The antibody fragment studied here covers a patch of the chromosome 15 open reading frame 40 protein where loops and strands meet a helix. This surface mixes exposed backbone, hydrophobic side chains and charged groups.

Target: MPKKAGAASKGKNQSKEPERVPLPLGPVAVDAKGCVTIAIHAKPGSKQSAVTDLTSEAVNIAIAAPPTEGEANTELCRYLSKVLELRKSDVVLDKGGKSREKVVKLLASTTPEEILEKLKKEAEKE

Starting antibody: VH: QVQLVQSGAEVKKPGASVKVSCKASGYTFTDFGLNWMRQAPGQGLEWMGWIITDVGKGTYADKFQGRVTFTLDTSISTAYMELSRLRSDDTAVYYCARFAPFGYLPFLYWGQGTLVTVSS VL: DVVMTQSPLSLPVTLGQPASISCRSSQSLVLSNGETWLHWYLQKPGQSPQLLIYLVSNRASGVPDRFSGSGSGTDFTLKISRVEAEDVGVYYCMQAFKLPLTFGQGTKLEIK

Co-folded model of the target and the binder:
Amino acid sequence: MPKKAGAASKGKNQSKEPERVPLPLGPVAVDAKGCVTIAIHAKPGSKQSAVTDLTSEAVNIAIAAPPTEGEANTELCRYLSKVLELRKSDVVLDKGGKSREKVVKLLASTTPEEILEKLKKEAEKE
Amino acid sequence: QVQLVQSGAEVKKPGASVKVSCKASGYTFTDFGLNWMRQAPGQGLEWMGWIITDVGKGTYADKFQGRVTFTLDTSISTAYMELSRLRSDDTAVYYCARFAPFGYLPFLYWGQGTLVTVSS
Amino acid sequence: DVVMTQSPLSLPVTLGQPASISCRSSQSLVLSNGETWLHWYLQKPGQSPQLLIYLVSNRASGVPDRFSGSGSGTDFTLKISRVEAEDVGVYYCMQAFKLPLTFGQGTKLEIK
């Protein structure tokens, strides 16, 4: 009896949702949950936490904490909560706990443009 | 097949509360935010807010802040909208809708709507 | 709040003819990255709304190519090149640039 070759693979791919769509380019986006996300390139071991630059791919952030993963991640979220005027509990590390390439997710009522404006303003303080 | 199925029509008196359910199927419930809109008879659409389905945090339009609460039961893939201190101008069809997977906040899938009638 | 204004509010059209719907926002919907967060929905009689066009000009999956969107800044247009009977309903523009998310008043398209 011949077996249907594709039956098992189709069970995981039954969603008919679009896969190829234009997305906002840049370090600040919105995920499918509706949360704003921020792509971050982290530089631990700095004297002062600061947004140093915004590139097309990431927000460059100097972090005033030792390069240990726990301390740098905690300071990053604390610093961003102050810059973005959000509660600390609304700024969570989503990805990159052990990496310089991190993603922070915001659990607050906001939009990418509001967040971009605050980050750009902060970067101008260098 | 993505589906959002809402609870049936309700008739309420002013001052009461209503709780509308929205049961999701055909996708991983906690991967997508759910929004609530309403449409008064013969009128346009009005956004009420949304809920972040993995953490259960609701975001409400200022107009509804203090009167509306969004909740979840993730074990049955269901979201709820409760509107309190109902007035006659809360008479509307209430919709739940899911965000698209590609961002920018369009609503790709909608529930069938729930008519809530508020009359003395 | 961002106010979205549609015209006309009522649009009778002969089958097979083109239709055009205007949507204007009270402020620019262009983010600093150049994207414009304006979407269109169709609500057919007795049905829930359905996504038609996102980001000004991108057709949602399954939407026929007779639908097209255009515009920039504050002025947007939805066009139907040849109206079919299944196109009857109310068309809404929506901005997702700023909270609260807001819709236009709707344009009711009817076959005359």

All structures and binding effects are computed predictions, with no experimental measurements behind them. Antibody residues carry a VH or VL label, and all others belong to the target. Numbering is sequential along each chain.

## VL K98W

Q: VL K98, in CDR-L3, only grazes T111. What does tryptophan do here?

A: Predicted affinity falls sharply. The mutant has no reliably modelled binding position, so contacts cannot explain why.

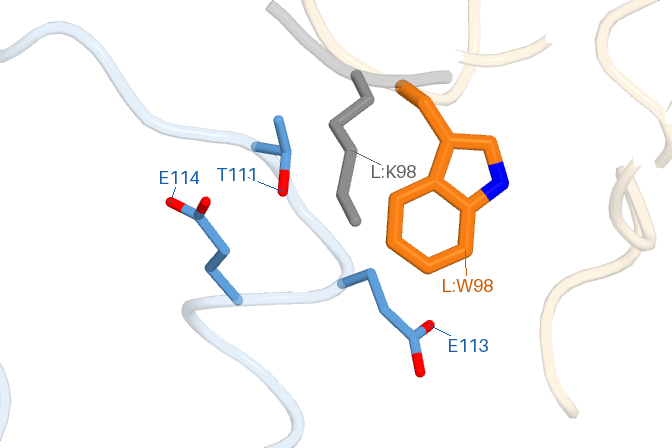
VL K98W near T111, E113 and E114, with the old side chain gray, the new one orange and target residues blue. Here and below, any dashes link polar atoms that lie close in one sampled model; a bond that most other predictions lack is treated as absent in the text.

## VH I52M

Q: VH I52, in CDR-H2, rests against C35 and L107. How does methionine compare?

A: It ranks far worse, and its placement on the target is uncertain. This spot may need the compact, branched shape of isoleucine.

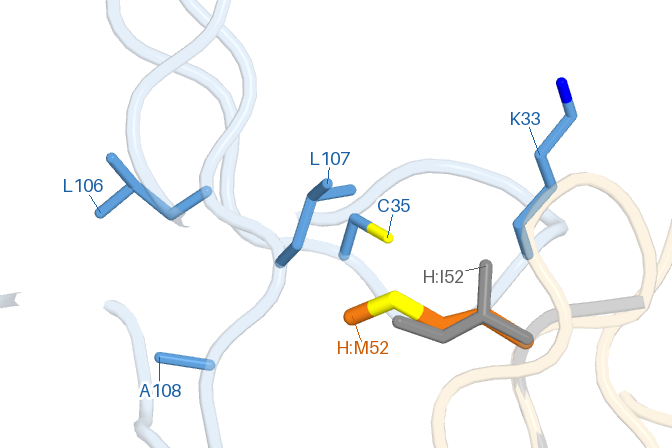
VH I52M overlaid on the earlier pose, near K33, C35 and L107.

## VL S32Y

Q: VL S32, in CDR-L1, hydrogen-bonds to E113 and K120 on the target helix. What happens with tyrosine?

A: Predicted affinity is about unchanged, so the starting design stays. Tyrosine trades those bonds for contact with L116, and VH W50 loses its bond to the K33 backbone. Gains and losses may roughly cancel.

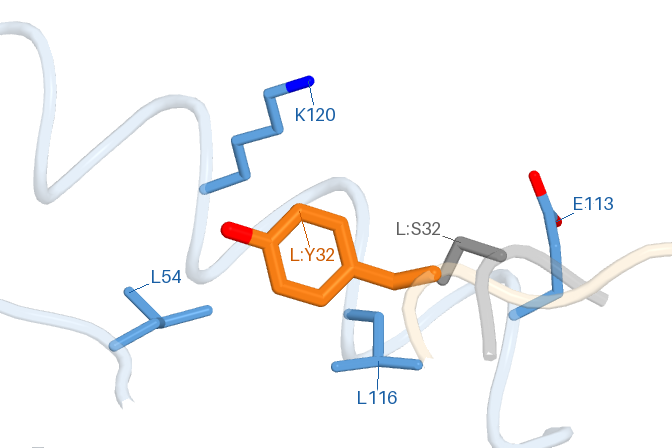
VL S32Y near E113, L116 and K120.

## VH G58P and VL N33Y

Q: VH G58, in CDR-H2, has no steady contact, while VL N33, in CDR-L1, hydrogen-bonds to the L25 backbone. How do proline and tyrosine fare?

A: The pair is computed to be favorable and is carried forward. Tyrosine lies against G26, P27 and L116, while proline just brushes S109. The antibody shifts, VH W50 loses its backbone bond, and VH Y104 leaves P22 and L23. The ring's packing plausibly helps, though this mutant cannot separate the substitutions.

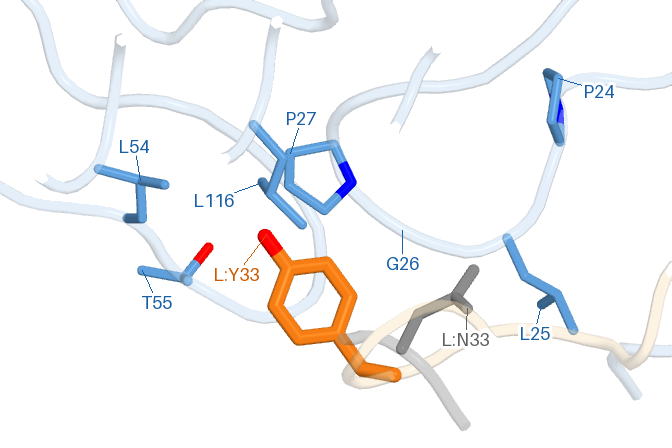
VL N33Y near L25, G26, P27 and L116.

## VH F32V and VH F102N

Q: VH F32, in CDR-H1, sits against A32, and VH F102, in CDR-H3, skims V21. What if they become valine and asparagine?

A: This is a poorer predicted binder than the best design so far. Valine only grazes A32 and K33, and asparagine hardly reaches R20. In the shifted complex, VH F99 loses A32 and VH K57 approaches R87. Thinner packing and repulsion between positive charges may both contribute.

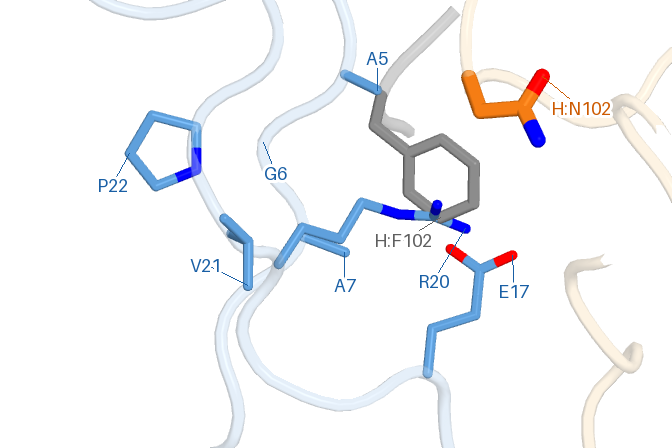
VH F102N near R20, V21 and P22.

## VH F102G

Q: What if only VH F102, with its light touch on V21, is replaced, this time by glycine?

A: The mutant ranks worse. Glycine makes faint contacts with V21, V30 and A32, and VH K57 again moves near R87. The phenylalanine may help orient the antibody despite touching little.

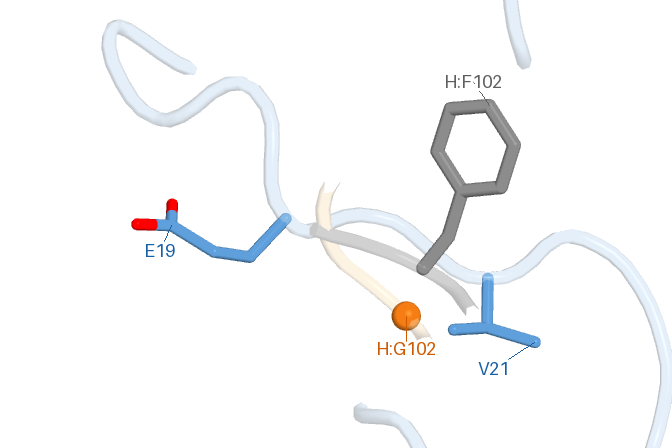
VH F102G near E19 and V21, with the earlier antibody overlaid on the new pose.

## VH L105R

Q: VH L105, in CDR-H3, leans on the hydrophobic V30. What does a charged arginine do there?

A: Predicted affinity rises, and the substitution is kept. Arginine retains V30 and hydrogen-bonds to the G34 backbone, probably because its long stem can pack while its tip reaches a carbonyl. As the antibody shifts, VH W50 regains its K33 bond, VL Y33 bonds to the V28 backbone, and VL K98 settles against T111.

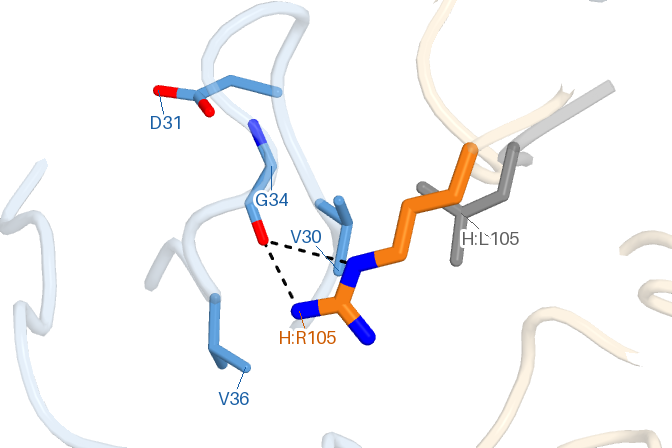
VH L105R near V30, D31, G34 and V36.

## VL Y33R

Q: VL Y33 covers G26, P27 and L116 and bonds to the V28 backbone. How does arginine fare here?

A: It is predicted to bind worse than the best design so far. Arginine merely brushes S56, suggesting that a flexible, charged chain cannot replace the ring's packing.

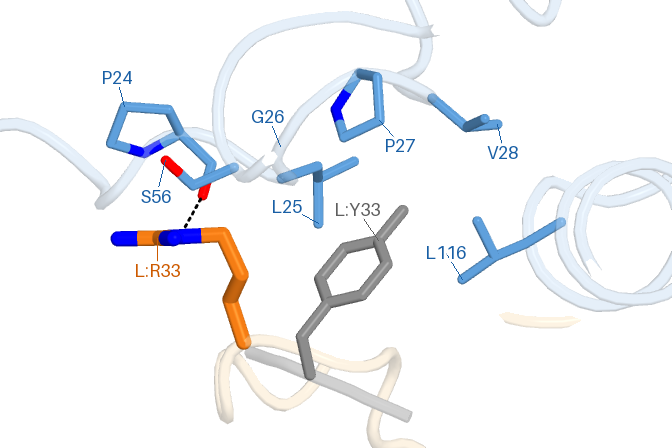
VL Y33R near G26, P27, S56 and L116.

## VL F97N and VL K98W

Q: In CDR-L3, VL F97 rests on E113, while VL K98 contacts T111 and forms a salt bridge with E113. What do asparagine and tryptophan do together?

A: The mutant ranks better and becomes the best design so far. Tryptophan takes over packing against E113, and asparagine grazes T111. With the antibody repositioned, VH T59 meets S109, and VH Y104 and VH R105 bond to the backbones of L23 and T110, respectively. VH F99 loses A32, VL L31 loses P112, and VL Y33 loses its V28 bond.

VL K98W alone ranked far worse in the starting design. A smaller neighbor may make room for it, although the intervening substitutions could also matter.

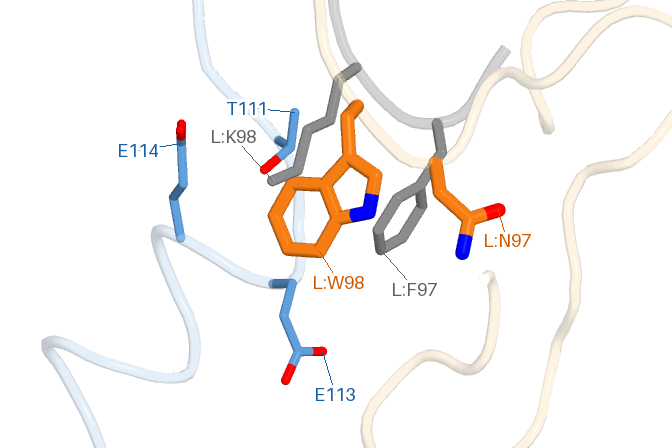
VL F97N and VL K98W near T111, E113 and E114.

## VH G33W

Q: VH G33, in CDR-H1, shares a backbone-to-backbone hydrogen bond with A32. What follows from placing tryptophan here?

A: The change is computed to be strongly unfavorable, and no dependable complex emerges. Such closely paired backbones probably leave no room for a large ring.

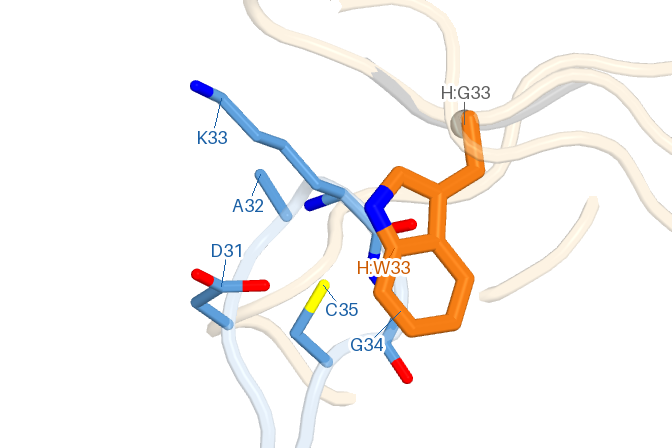
VH G33W overlaid on the earlier pose, near A32, K33 and G34.

## VH P106L

Q: VH P106, in CDR-H3, makes no lasting target contact. Does swapping it for leucine matter?

A: The mutant is a better predicted binder and is carried forward. Leucine makes no lasting contact either, so the interface does not explain the gain. Removing proline's backbone constraint might let the loop settle differently.

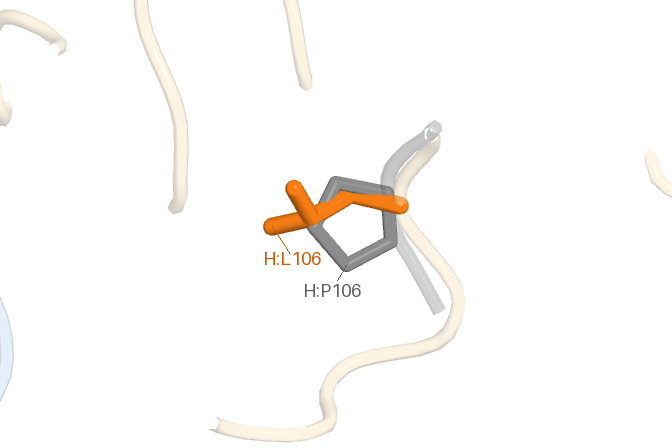
VH P106L, with the earlier antibody overlaid on the new pose and no target residue close enough to draw.

## VH W50I

Q: VH W50, in CDR-H2, lies against G34 and bonds to the K33 backbone. How does isoleucine compare?

A: Predicted affinity falls far below that of the best design so far. Isoleucine scarcely reaches either residue. Although VH P101 gains contact with E17, VH I52 loses L107, VH F99 loses K33, and VH R105 loses its G34 bond. The large ring likely supports this whole cluster.

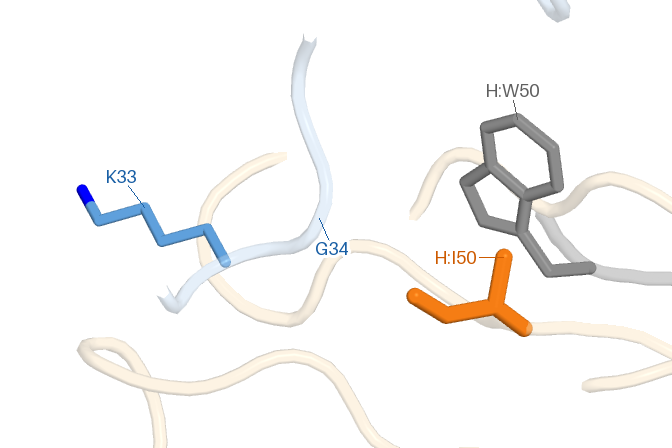
VH W50I near K33 and G34.

## VL Y33N and VL E35N

Q: VL Y33 now spans L25, G26, P27, S56 and L116, while nearby VL E35 has no steady contact. What if both become asparagine?

A: The pair ranks worse. VL N33 keeps only L25, and VL N35 still makes no steady contact. Lost ring packing is the likely cause, though neither substitution is isolated.

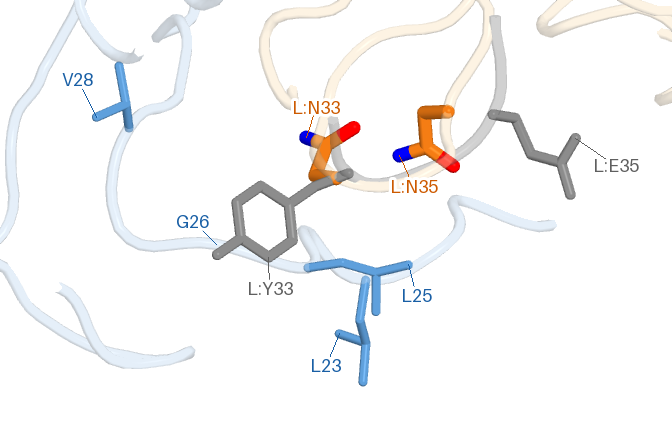
VL Y33N and VL E35N near L25, G26 and V28, with the earlier antibody overlaid on the new pose.

## VL Y33D

Q: VL Y33 bridges the L25–P27 loop, S56 and L116. What happens with aspartate?

A: It is predicted to bind far worse. Aspartate only skims L25, VL S32 loses its K120 bond, and VL L99 loses T111. A short, charged side chain seems poorly suited to this largely nonpolar patch.

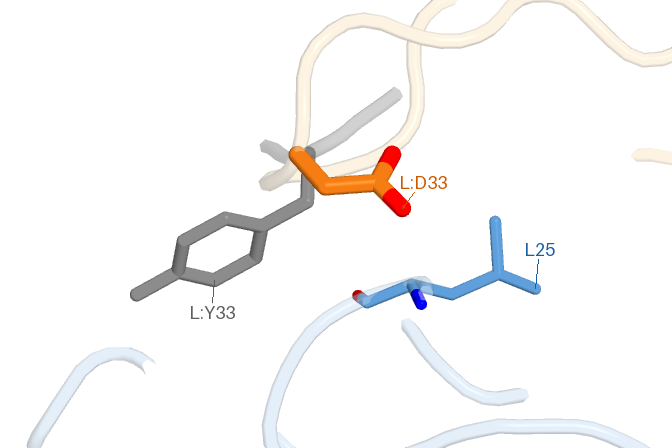
VL Y33D near L25.

## What the predictions favor

The best design overall carries VH G58P, VH L105R, VH P106L, VL N33Y, VL F97N and VL K98W. It ranks far better than the start, with a confidently modelled interface.

Final antibody: VH: QVQLVQSGAEVKKPGASVKVSCKASGYTFTDFGLNWMRQAPGQGLEWMGWIITDVGKPTYADKFQGRVTFTLDTSISTAYMELSRLRSDDTAVYYCARFAPFGYRLFLYWGQGTLVTVSS VL: DVVMTQSPLSLPVTLGQPASISCRSSQSLVLSYGETWLHWYLQKPGQSPQLLIYLVSNRASGVPDRFSGSGSGTDFTLKISRVEAEDVGVYYCMQANWLPLTFGQGTKLEIK

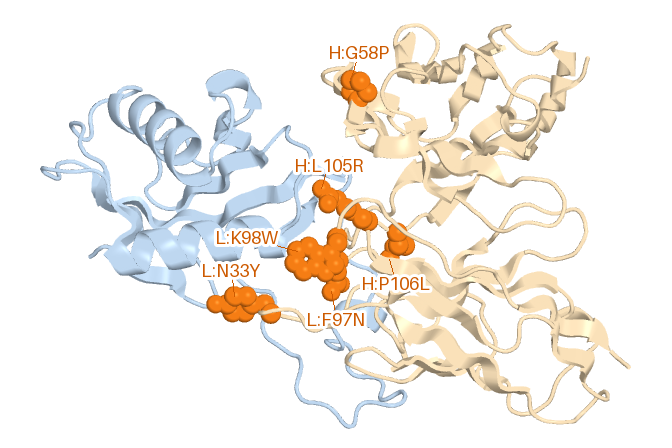
The final complex, with the target pale blue, the antibody pale orange and substituted side chains as orange spheres.

Around the target's A32–G34 turn, the predictions favor close packing and bonds to exposed backbone. That means tiny glycine at VH 33, tryptophan at VH 50, and arginine at VH 105, which reaches both G34 and T110. Branched VH I52 covers C35 and L107. Salt bridges from VH D54 to K33 and K105, and from VH K57 to D90, persist but are untested by substitution.

Around the helix, they favor tyrosine at VL 33 against P27 and L116, and tryptophan at VL 98 against T111, E113 and E114 when paired with asparagine at VL 97. VL 32 tolerates serine or tyrosine. At positions with little contact, they prefer phenylalanine at VH 102 and leucine at VH 106.

The predictions argue against bulk at VH 33, methionine at VH 52, losing the rings at VH 50 or VH 102, and charged or small polar side chains at VL 33.